# Covering a greasy, arginine-rich surface with a nanobody

The target is a DUF1289 domain-containing protein from Comamonas, and the binder is a nanobody. The surface it covers is built from loops and helices, with oily side chains set among several arginines and a few acids. Such a surface offers two kinds of grip: hydrophobic packing and pairing with positive charge. Structures and outcomes alike are computed, not measured: the effect of each substitution is inferred from how a structure prediction model rates the interface.

Target sequence: MSCPLPPDALLDKARTVLGQGLLDAHAVEAPPSPCISVCRMDDDRSHCVGCLRTLDELRQWGKSDAATQRQIWGAVLQRCGMAQPTL

Starting binder sequence: QVQLQESGGGLVQAGGSLRLSCAASGSLSNILLTDWDRQAPGKQRELVATIDDEGGTIYADSVKGRFTISRDNAKNTVYLQMNSLKPEDTAVYYCNADEMQPDGSLEEYWGQGTQVTVSS

Predicted starting complex, target first:
């Protein structure tokens, strides 16, 4: 199954969140979600086409602590071809 | 509080048909996906069929051509029409719905399951 190409809005949000240090290993604050208000799954229902989270990641986000939320961001960054700061 | 309730299960001979229903007890808005899953004794739960908010469907290979998922938005109900049933289809069938929340997460709702038994 292929992952959708990242939208420009997601890439912009990712750069902002990284630039704010919210994904750093020492960050205390919970990061904002990767959501860009595009709530649609791809054709095989594996990833959101807006935020590139998997269905499981979407289901876990609201009940996860900040460390887990940063791990989900790491997976989104990898799908966007971006590096996350070392955890 | 929203709850899902499955119905329509039962005992049927091989080659027969059943229609399962999944009804929501409350109001669900912004439903992204509704699924039917099944779990046979001693097996892992598996996806059977999915319907999205635009009516697009996906089926497991083992049920393609025999099962049809559909939705009646006026009744807040999703159906699984199961034709040409085989003993291998024997399982507890669960419905699942994912509601998109304002914070970009999904809230998942499950039914309690309905037993389908297909005799040879």
């Amino acid at each position: 199954m292929s992952c959708p190409l990242p939208p420009d809005a997601l890439l912009d949000k990712a750069r902002t969140v990284l630039g704010q240090g919210l994904l750093d290993a020492h960050a205390v604050e919970a990061p904002p979600s990767p959501c860009i208000s595009v709530c649609r799954m791809d054709d095989d229902r594996s990833h959101c086409v807006g935020c590139l989270r998997t269905l499981d990641e979407l289901r876990q986000w609201g009940k996860s602590d900040a460390a887990t939320q940063r791990q989900i961001w790491g997976a989104v960054l990898q799908r966007c071809g971006m590096a996350q700061p070392t955890l | 509080q929203v709850q899902l309730q499955e119905s329509g299960g039962g005992l049927v001979q091989a080659g027969g048909s059943l229609r399962l229903s999944c009804a929501a007890s409350g109001s669900l808005s912004n439903i992204l996906l509704t699924d039917w899953d099944r779990q046979a004794p001693g097996k892992q739960r598996e996806l059977v069929a999915t319907i999205d908010d635009e009516g697009g469907t996906i089926y497991a290979d083992s049920v393609k051509g025999r099962f049809t998922i559909s939705r009646d938005n006026a009744k807040n109900t999703v159906y699984l029409q199961m034709n040409s049933l085989k003993p291998e289809d024997t399982a507890v069938y669960y419905c699942n719905a994912d509601e998109m929340q304002p914070d970009g997460s999904l809230e998942e709702y499950w039914g309690q399951g309905t037993q389908v038994t297909v005799s040879s």

In the starting model, the binder's first loop places L32 on the target's M41 and L33 on the target's L55, while D35 forms a salt bridge with the target's R59. In the second loop, D52 pairs with the target's R45 and E54 with its R40; G56 and I58 also meet R45. The third loop supplies D98 and E108, both salt-bridged to the target's R59, along with M100 on C39, S105 on W61, and L106 on L58 and R59. This design is the first reference; a substitution is carried forward only when the text says it joins the reference.

## The second loop, beside the target's C39 to R45 stretch

Problem: D53 sits in the binder's second loop and has no steady contact with the target. Is D53P expected to increase the affinity of the binder for the target?

Solution: No; no real change is expected, and the reference stays as it is. P53 only grazes the target's C39. Nearby, L32 gains contact with C39 and R40 while I58 loses D44. Position 53 probably matters little because neither side chain has a firm partner.

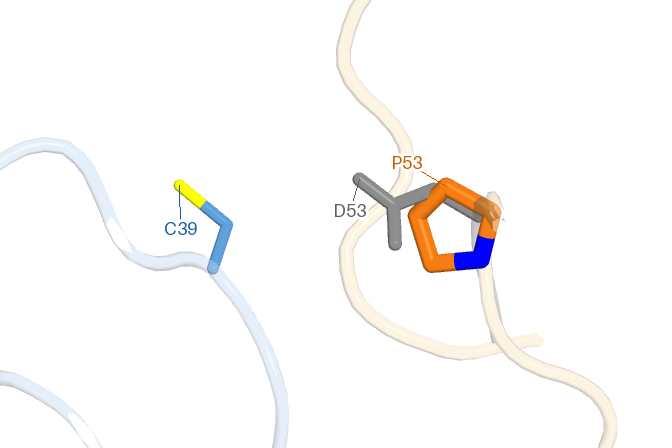
D53P beside the target's C39, with the old binder laid onto the new pose; the old side chain is gray, the new one orange and the target blue. Dashes in these pictures mark polar contacts in a single prediction; the text counts only contacts that most of the models share.

Problem: T57, in the same loop, just brushes the target's R45. Would you expect T57I to help this binder engage the target?

Solution: No, predicted engagement seems unaffected, and the reference is kept. I57 has no steady contact at all. A light touch was lost, which may be why so little changes.

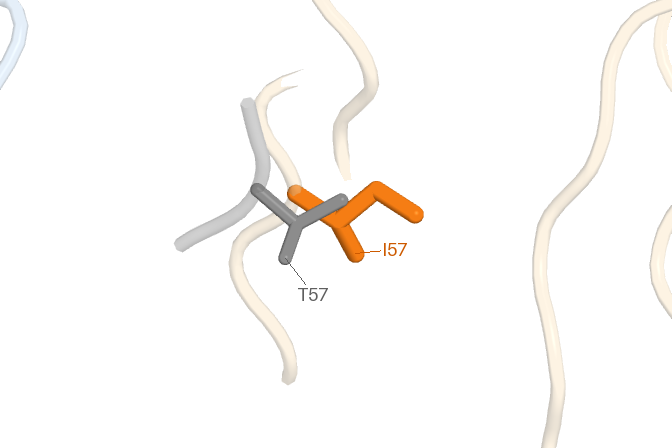
T57I in the second loop, with no target residue close enough to be drawn.

## The third loop, near the target's R53 and W61

Problem: D103 and G104 are neighbors in the binder's third loop. Their backbones hydrogen-bond to the target's S33 and R53, respectively. Might the D103V + G104N variant be expected to bind the target more poorly?

Solution: Yes, poorer binding is expected, and the reference stays. The model does not settle on a placement for the changed binder, so no new contacts can be read. Replacing glycine may restrict a flexible backbone, but the two substitutions came together and neither can be blamed alone.

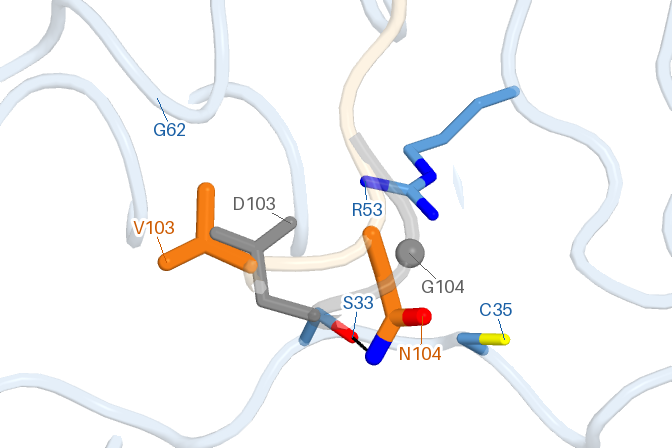
D103V and G104N, with the target's S33, C35, R53 and G62.

Problem: S105, next along the loop, packs on the target's W61. Does S105G hurt the binder's binding?

Solution: No, it is predicted to help, and S105G joins the reference. G105 makes only light contact with the target's R53, L58 and W61. The backbone of D103 now bonds to W61 instead of S33, and L32 also reaches C39. A likely reason is that glycine's small size lets the loop sit more comfortably here.

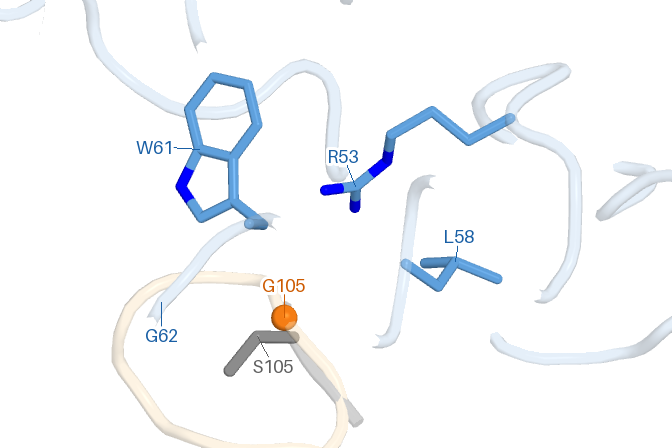
S105G, with the target's R53, L58, W61 and G62.

## The first loop and the target's R59

Problem: D35 belongs to the binder's first loop. In the current reference it no longer holds a salt bridge and only skims the target's R59. What consequence does D35T have for the binding of the binder to the target?

Solution: None is predicted; binding is essentially unchanged and the reference stands. T35 has no steady contact, and L32 loses its touch on C39. Removing the negative charge probably costs little because it was not firmly paired in this model.

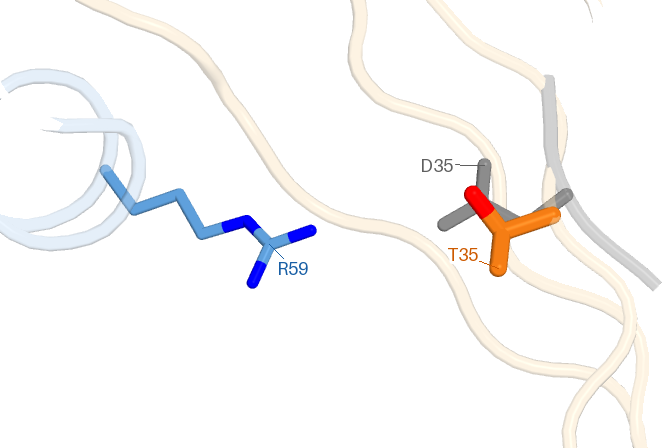
D35T, with the target's R59.

Problem: L33 packs on the target's M41, R45 and L55, while N96, at the start of the third loop, lightly touches R59. Is L33Y + N96D expected to increase the affinity of the binder for the target?

Solution: No; a large decrease is expected, so the reference is kept. No reliable placement emerges for either new residue. Tyrosine is bulkier and more polar than leucine, which may suit this oily spot poorly, but the pair does not show how much N96D contributes.

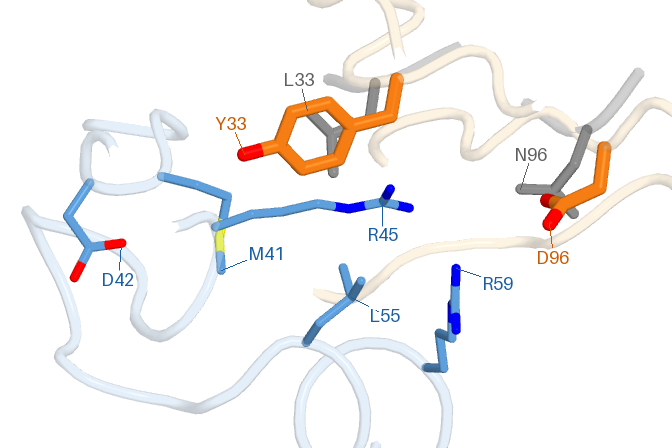
L33Y and N96D, with the target's M41, D42, R45, L55 and R59.

## Two edges of the interface: positions 58 and 108

Problem: I58, at the end of the second loop, packs on the target's D44 and R45. E108, late in the third loop, packs on R59 and forms a salt bridge with it. Would you expect I58L + E108Q to help this binder engage the target?

Solution: Yes, it should help according to the prediction, and both substitutions join the reference. L58 still packs on D44, though not on R45, and Q108 still packs on R59 without the salt bridge. The listed contacts do not explain the gain, and the credit cannot be divided between the two.

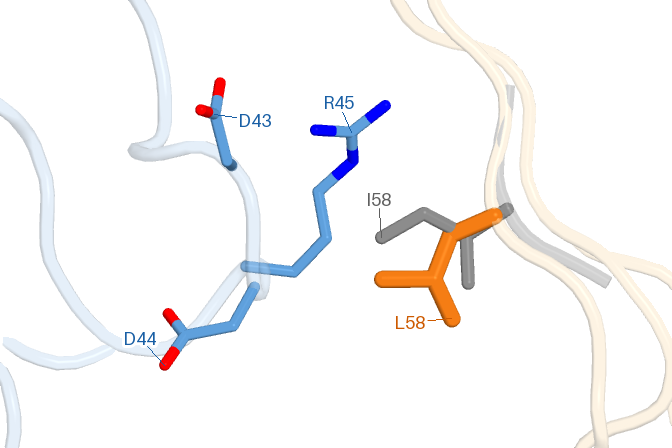
I58L, with the target's D43, D44 and R45.

Problem: The binder's L58 now packs on D44, and G105 lightly touches the target's R53, L58 and W61. Might the L58K + G105S variant be expected to bind the target more poorly?

Solution: Yes, poorer binding is expected, and the reference remains. K58 hydrogen-bonds to the backbone of the target's D43 and packs on R45, while S105 packs on W61. D35 regains its salt bridge with R59, but G104 loses its backbone bond to R53. Lysine beside an arginine may bring unwelcome repulsion, though this pair cannot separate that from the change at 105.

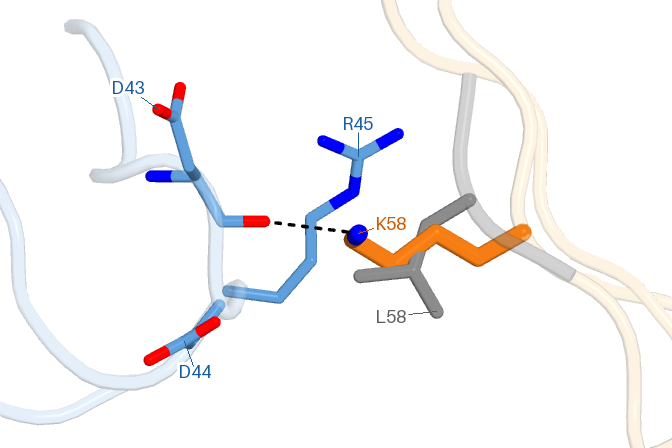
L58K, with the target's D43, D44 and R45.

## The third loop again: positions 105, 106 and 103

Problem: G105 makes only light contact with the target's R53, L58 and W61. Taken alone, does G105S hurt the binder's binding?

Solution: Yes, it is predicted to hurt binding, and glycine stays in the reference. S105 packs on W61 and D35 pairs with R59 again, yet L33 leaves M41 and the backbone bond from G104 to R53 disappears. Even a small side chain seems to disturb this stretch, and the added contacts do not make up for it.

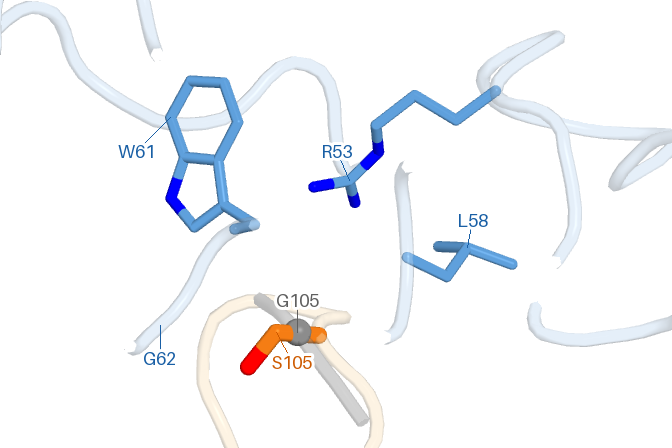
G105S, with the target's R53, L58, W61 and G62.

Problem: L106 packs on the target's L58 and R59, and its backbone bonds to the backbone of that L58. What consequence does L106I have for the binding of the binder to the target?

Solution: Binding becomes weaker in the prediction, and the reference stands. I106 keeps every one of those contacts, and L33 even gains R45, so the contacts do not explain the loss. Isoleucine's different branching may fit less well.

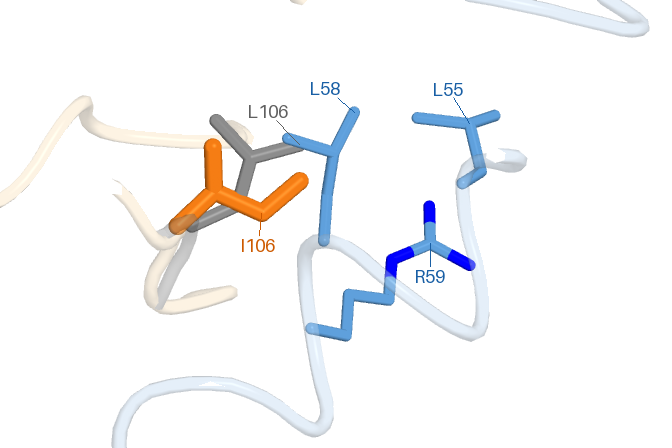
L106I, with the target's L55, L58 and R59.

Problem: The binder's L58 packs on D44, and the backbone of D103 bonds to W61. Is L58P + D103Y expected to increase the affinity of the binder for the target?

Solution: No; a decrease is expected, and the reference is unchanged. P58 has no steady contact. Y103 packs on W61 and G62, while its backbone bonds to S33 instead. Losing leucine's packing at 58 may outweigh the new aromatic contact, but the pair leaves this open.

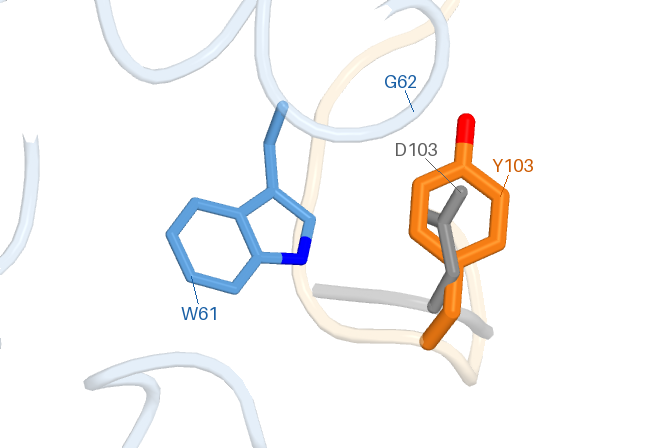
D103Y, with the target's W61 and G62.

Problem: G105 is still the residue lying lightly against R53, L58 and W61 of the target. Would you expect G105K to help this binder engage the target?

Solution: No, it should hinder engagement badly, by this prediction, and the reference is kept. The model finds no dependable placement. Lysine is long and positively charged, a likely poor match for a tight spot close to the target's R53.

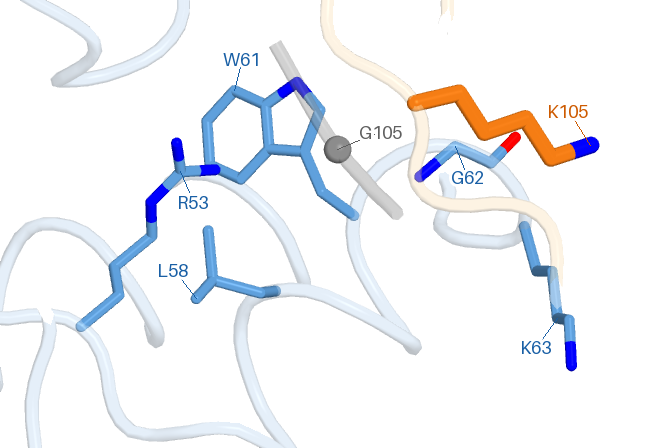
G105K laid onto the earlier design's pose, with the target's R53, L58, W61, G62 and K63.

## Charge at the rim, and the first loop on M41

Problem: E54, in the second loop, lightly touches the target's R40, and Q108 packs on R59. Might the E54R + Q108K variant be expected to bind the target more poorly?

Solution: Yes, poorer binding is expected, and the reference stays. R54 packs on R40 and K108 on R59, so each places positive charge beside positive charge. Repulsion is the likely reason, though the share of each substitution is unknown.

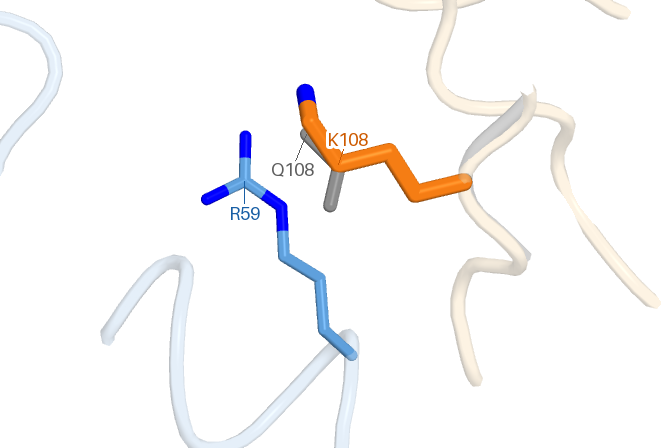
Q108K, with the target's R59.

Problem: L32, in the first loop, packs on the target's M41. Does L32D hurt the binder's binding?

Solution: Yes, it is predicted to hurt binding, and leucine remains in the reference. D32 packs on C39 instead. D35 and E54 gain salt bridges with R45 and R40, but D52 and G56 lose their bonds to R45. A charged side chain is probably a poor substitute for an oily one beside M41.

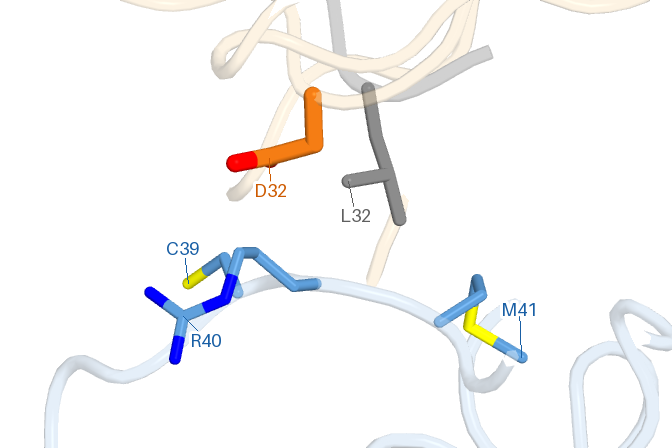
L32D, with the target's C39, R40 and M41.

Problem: With L32 still on M41, what consequence does L32Y have for the binding of the binder to the target?

Solution: Binding becomes much weaker in the prediction, and the reference is kept. Y32 touches more of the target than leucine did: C39, R40, M41 and L58. The contacts therefore do not explain the loss; tyrosine's bulk may carry a cost they do not show.

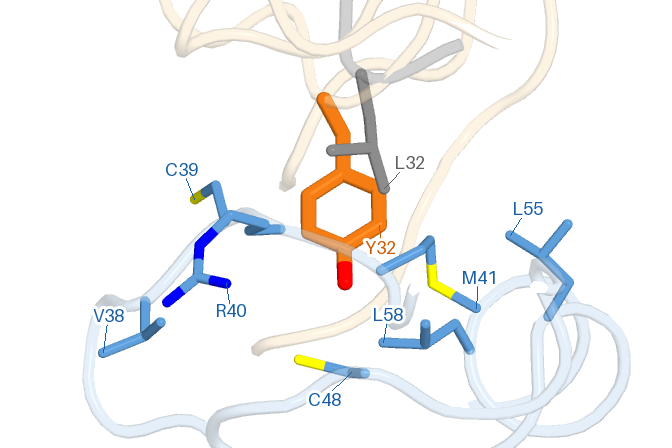
L32Y, with the target's V38, C39, R40, M41, C48, L55 and L58.

Problem: L33 packs on the target's M41 and L55, while T50, at the start of the second loop, packs on R45. Is L33V + T50I expected to increase the affinity of the binder for the target?

Solution: No; a large decrease is expected, and the reference stands. V33 only grazes M41 and R45, and I50 still packs on R45. G56 loses its backbone bond to R45, and L58 loses D44. The shorter valine may fill the oily spot less well, but the part played by T50I is not isolated.

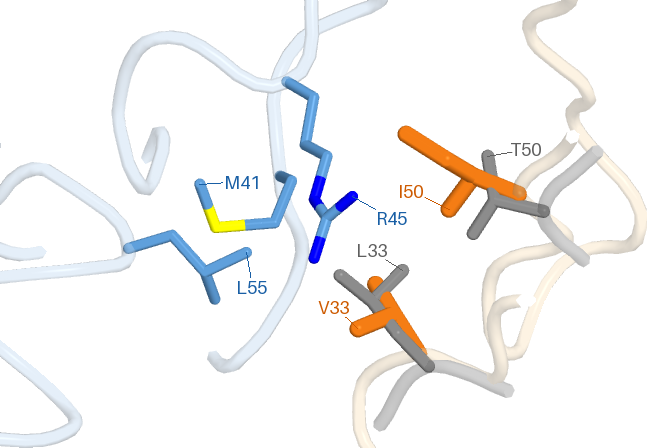
L33V and T50I, with the target's M41, R45 and L55.

## Position 50, facing the target's R45

Problem: T50 packs on the target's R45. Would you expect T50S to help this binder engage the target?

Solution: Yes, it should help according to the prediction, and T50S joins the reference. S50 hydrogen-bonds to R45, and L33 now packs on R45 as well. A small polar side chain probably suits the arginine here.

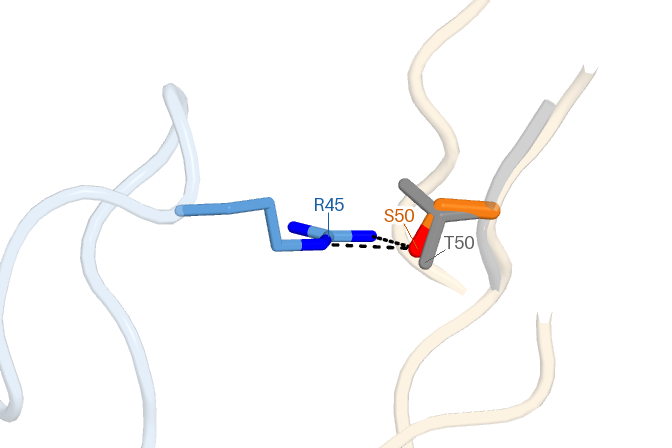
T50S, with the target's R45.

## The third loop against the target's L58 and W61

Problem: E54 lightly touches R40, and L106 packs on the target's L58 and R59 while sharing a backbone bond with L58. Might the E54D + L106S variant be expected to bind the target more poorly?

Solution: Yes, much poorer binding is expected, and the reference stays. Neither new residue receives a trustworthy placement. Small, polar serine likely gives up leucine's oily packing, although E54D changed at the same time.

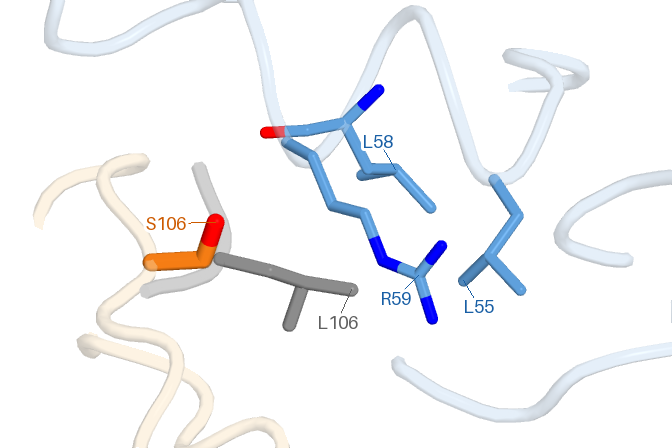
L106S laid onto the earlier design's pose, with the target's L55, L58 and R59.

Problem: G105 keeps its light contact with R53, L58 and W61 of the target. Does G105I hurt the binder's binding?

Solution: Yes, it is predicted to hurt binding severely, and the reference is unchanged. I105 packs on G62, D52 packs on R45, and the backbone bond of D103 moves from W61 to S33. The bulky side chain probably crowds the loop.

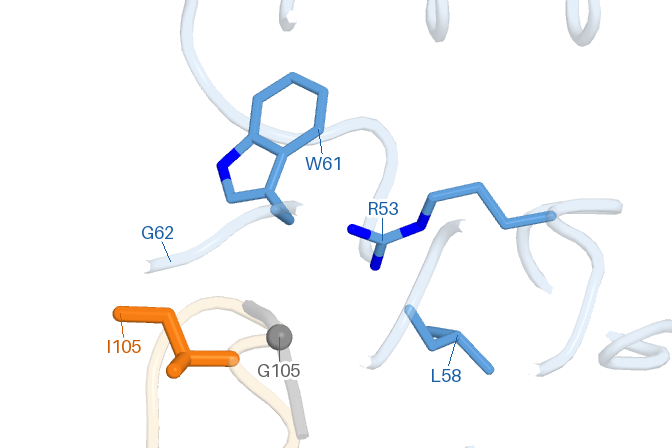
G105I, with the target's R53, L58, W61 and G62.

## What this surface wants from a binder

The last reference is the overall best. It carries S105G, I58L, E108Q and T50S, and is predicted to bind far better than the start, with moderate confidence in its modelled interface.

Final binder sequence: QVQLQESGGGLVQAGGSLRLSCAASGSLSNILLTDWDRQAPGKQRELVASIDDEGGTLYADSVKGRFTISRDNAKNTVYLQMNSLKPEDTAVYYCNADEMQPDGGLEQYWGQGTQVTVSS

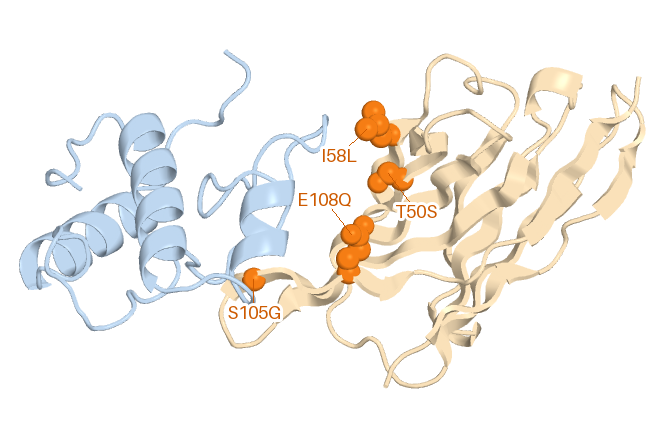
The whole final complex, with the target pale blue, the binder pale orange and the side chains that differ from the start as orange spheres.

The predictions favor leucine at 32, against the target's M41: both a charged and a bulkier aromatic replacement fare worse. They also favor leucine at 106, against the target's L58 and R59, where even isoleucine is a step down. Leucine at 33 looks valuable too, although its replacements were only tried alongside other substitutions.

Position 105 gives the clearest lesson. Glycine is favored over serine, lysine and isoleucine, so this spot is best left without a side chain, even when a larger residue would touch more of the target.

Around the target's R45, a small polar serine at 50 is favored over threonine, and D52 and the backbone of G56 complete the grip in the final model. At 58, leucine is part of a favored pair, while lysine and proline appear only in poorer combinations. At 108, glutamine is likewise favored only as part of a pair.

The target's arginines make added positive charge a doubtful choice at 54 and 108, though those two were tested together. D98 still pairs with R59 in the final model and M100 packs on C39, but neither was varied. Positions 35, 53 and 57 look tolerant of the single substitutions tried. Above all, more contacts do not reliably mean a better prediction: fit matters as much as reach.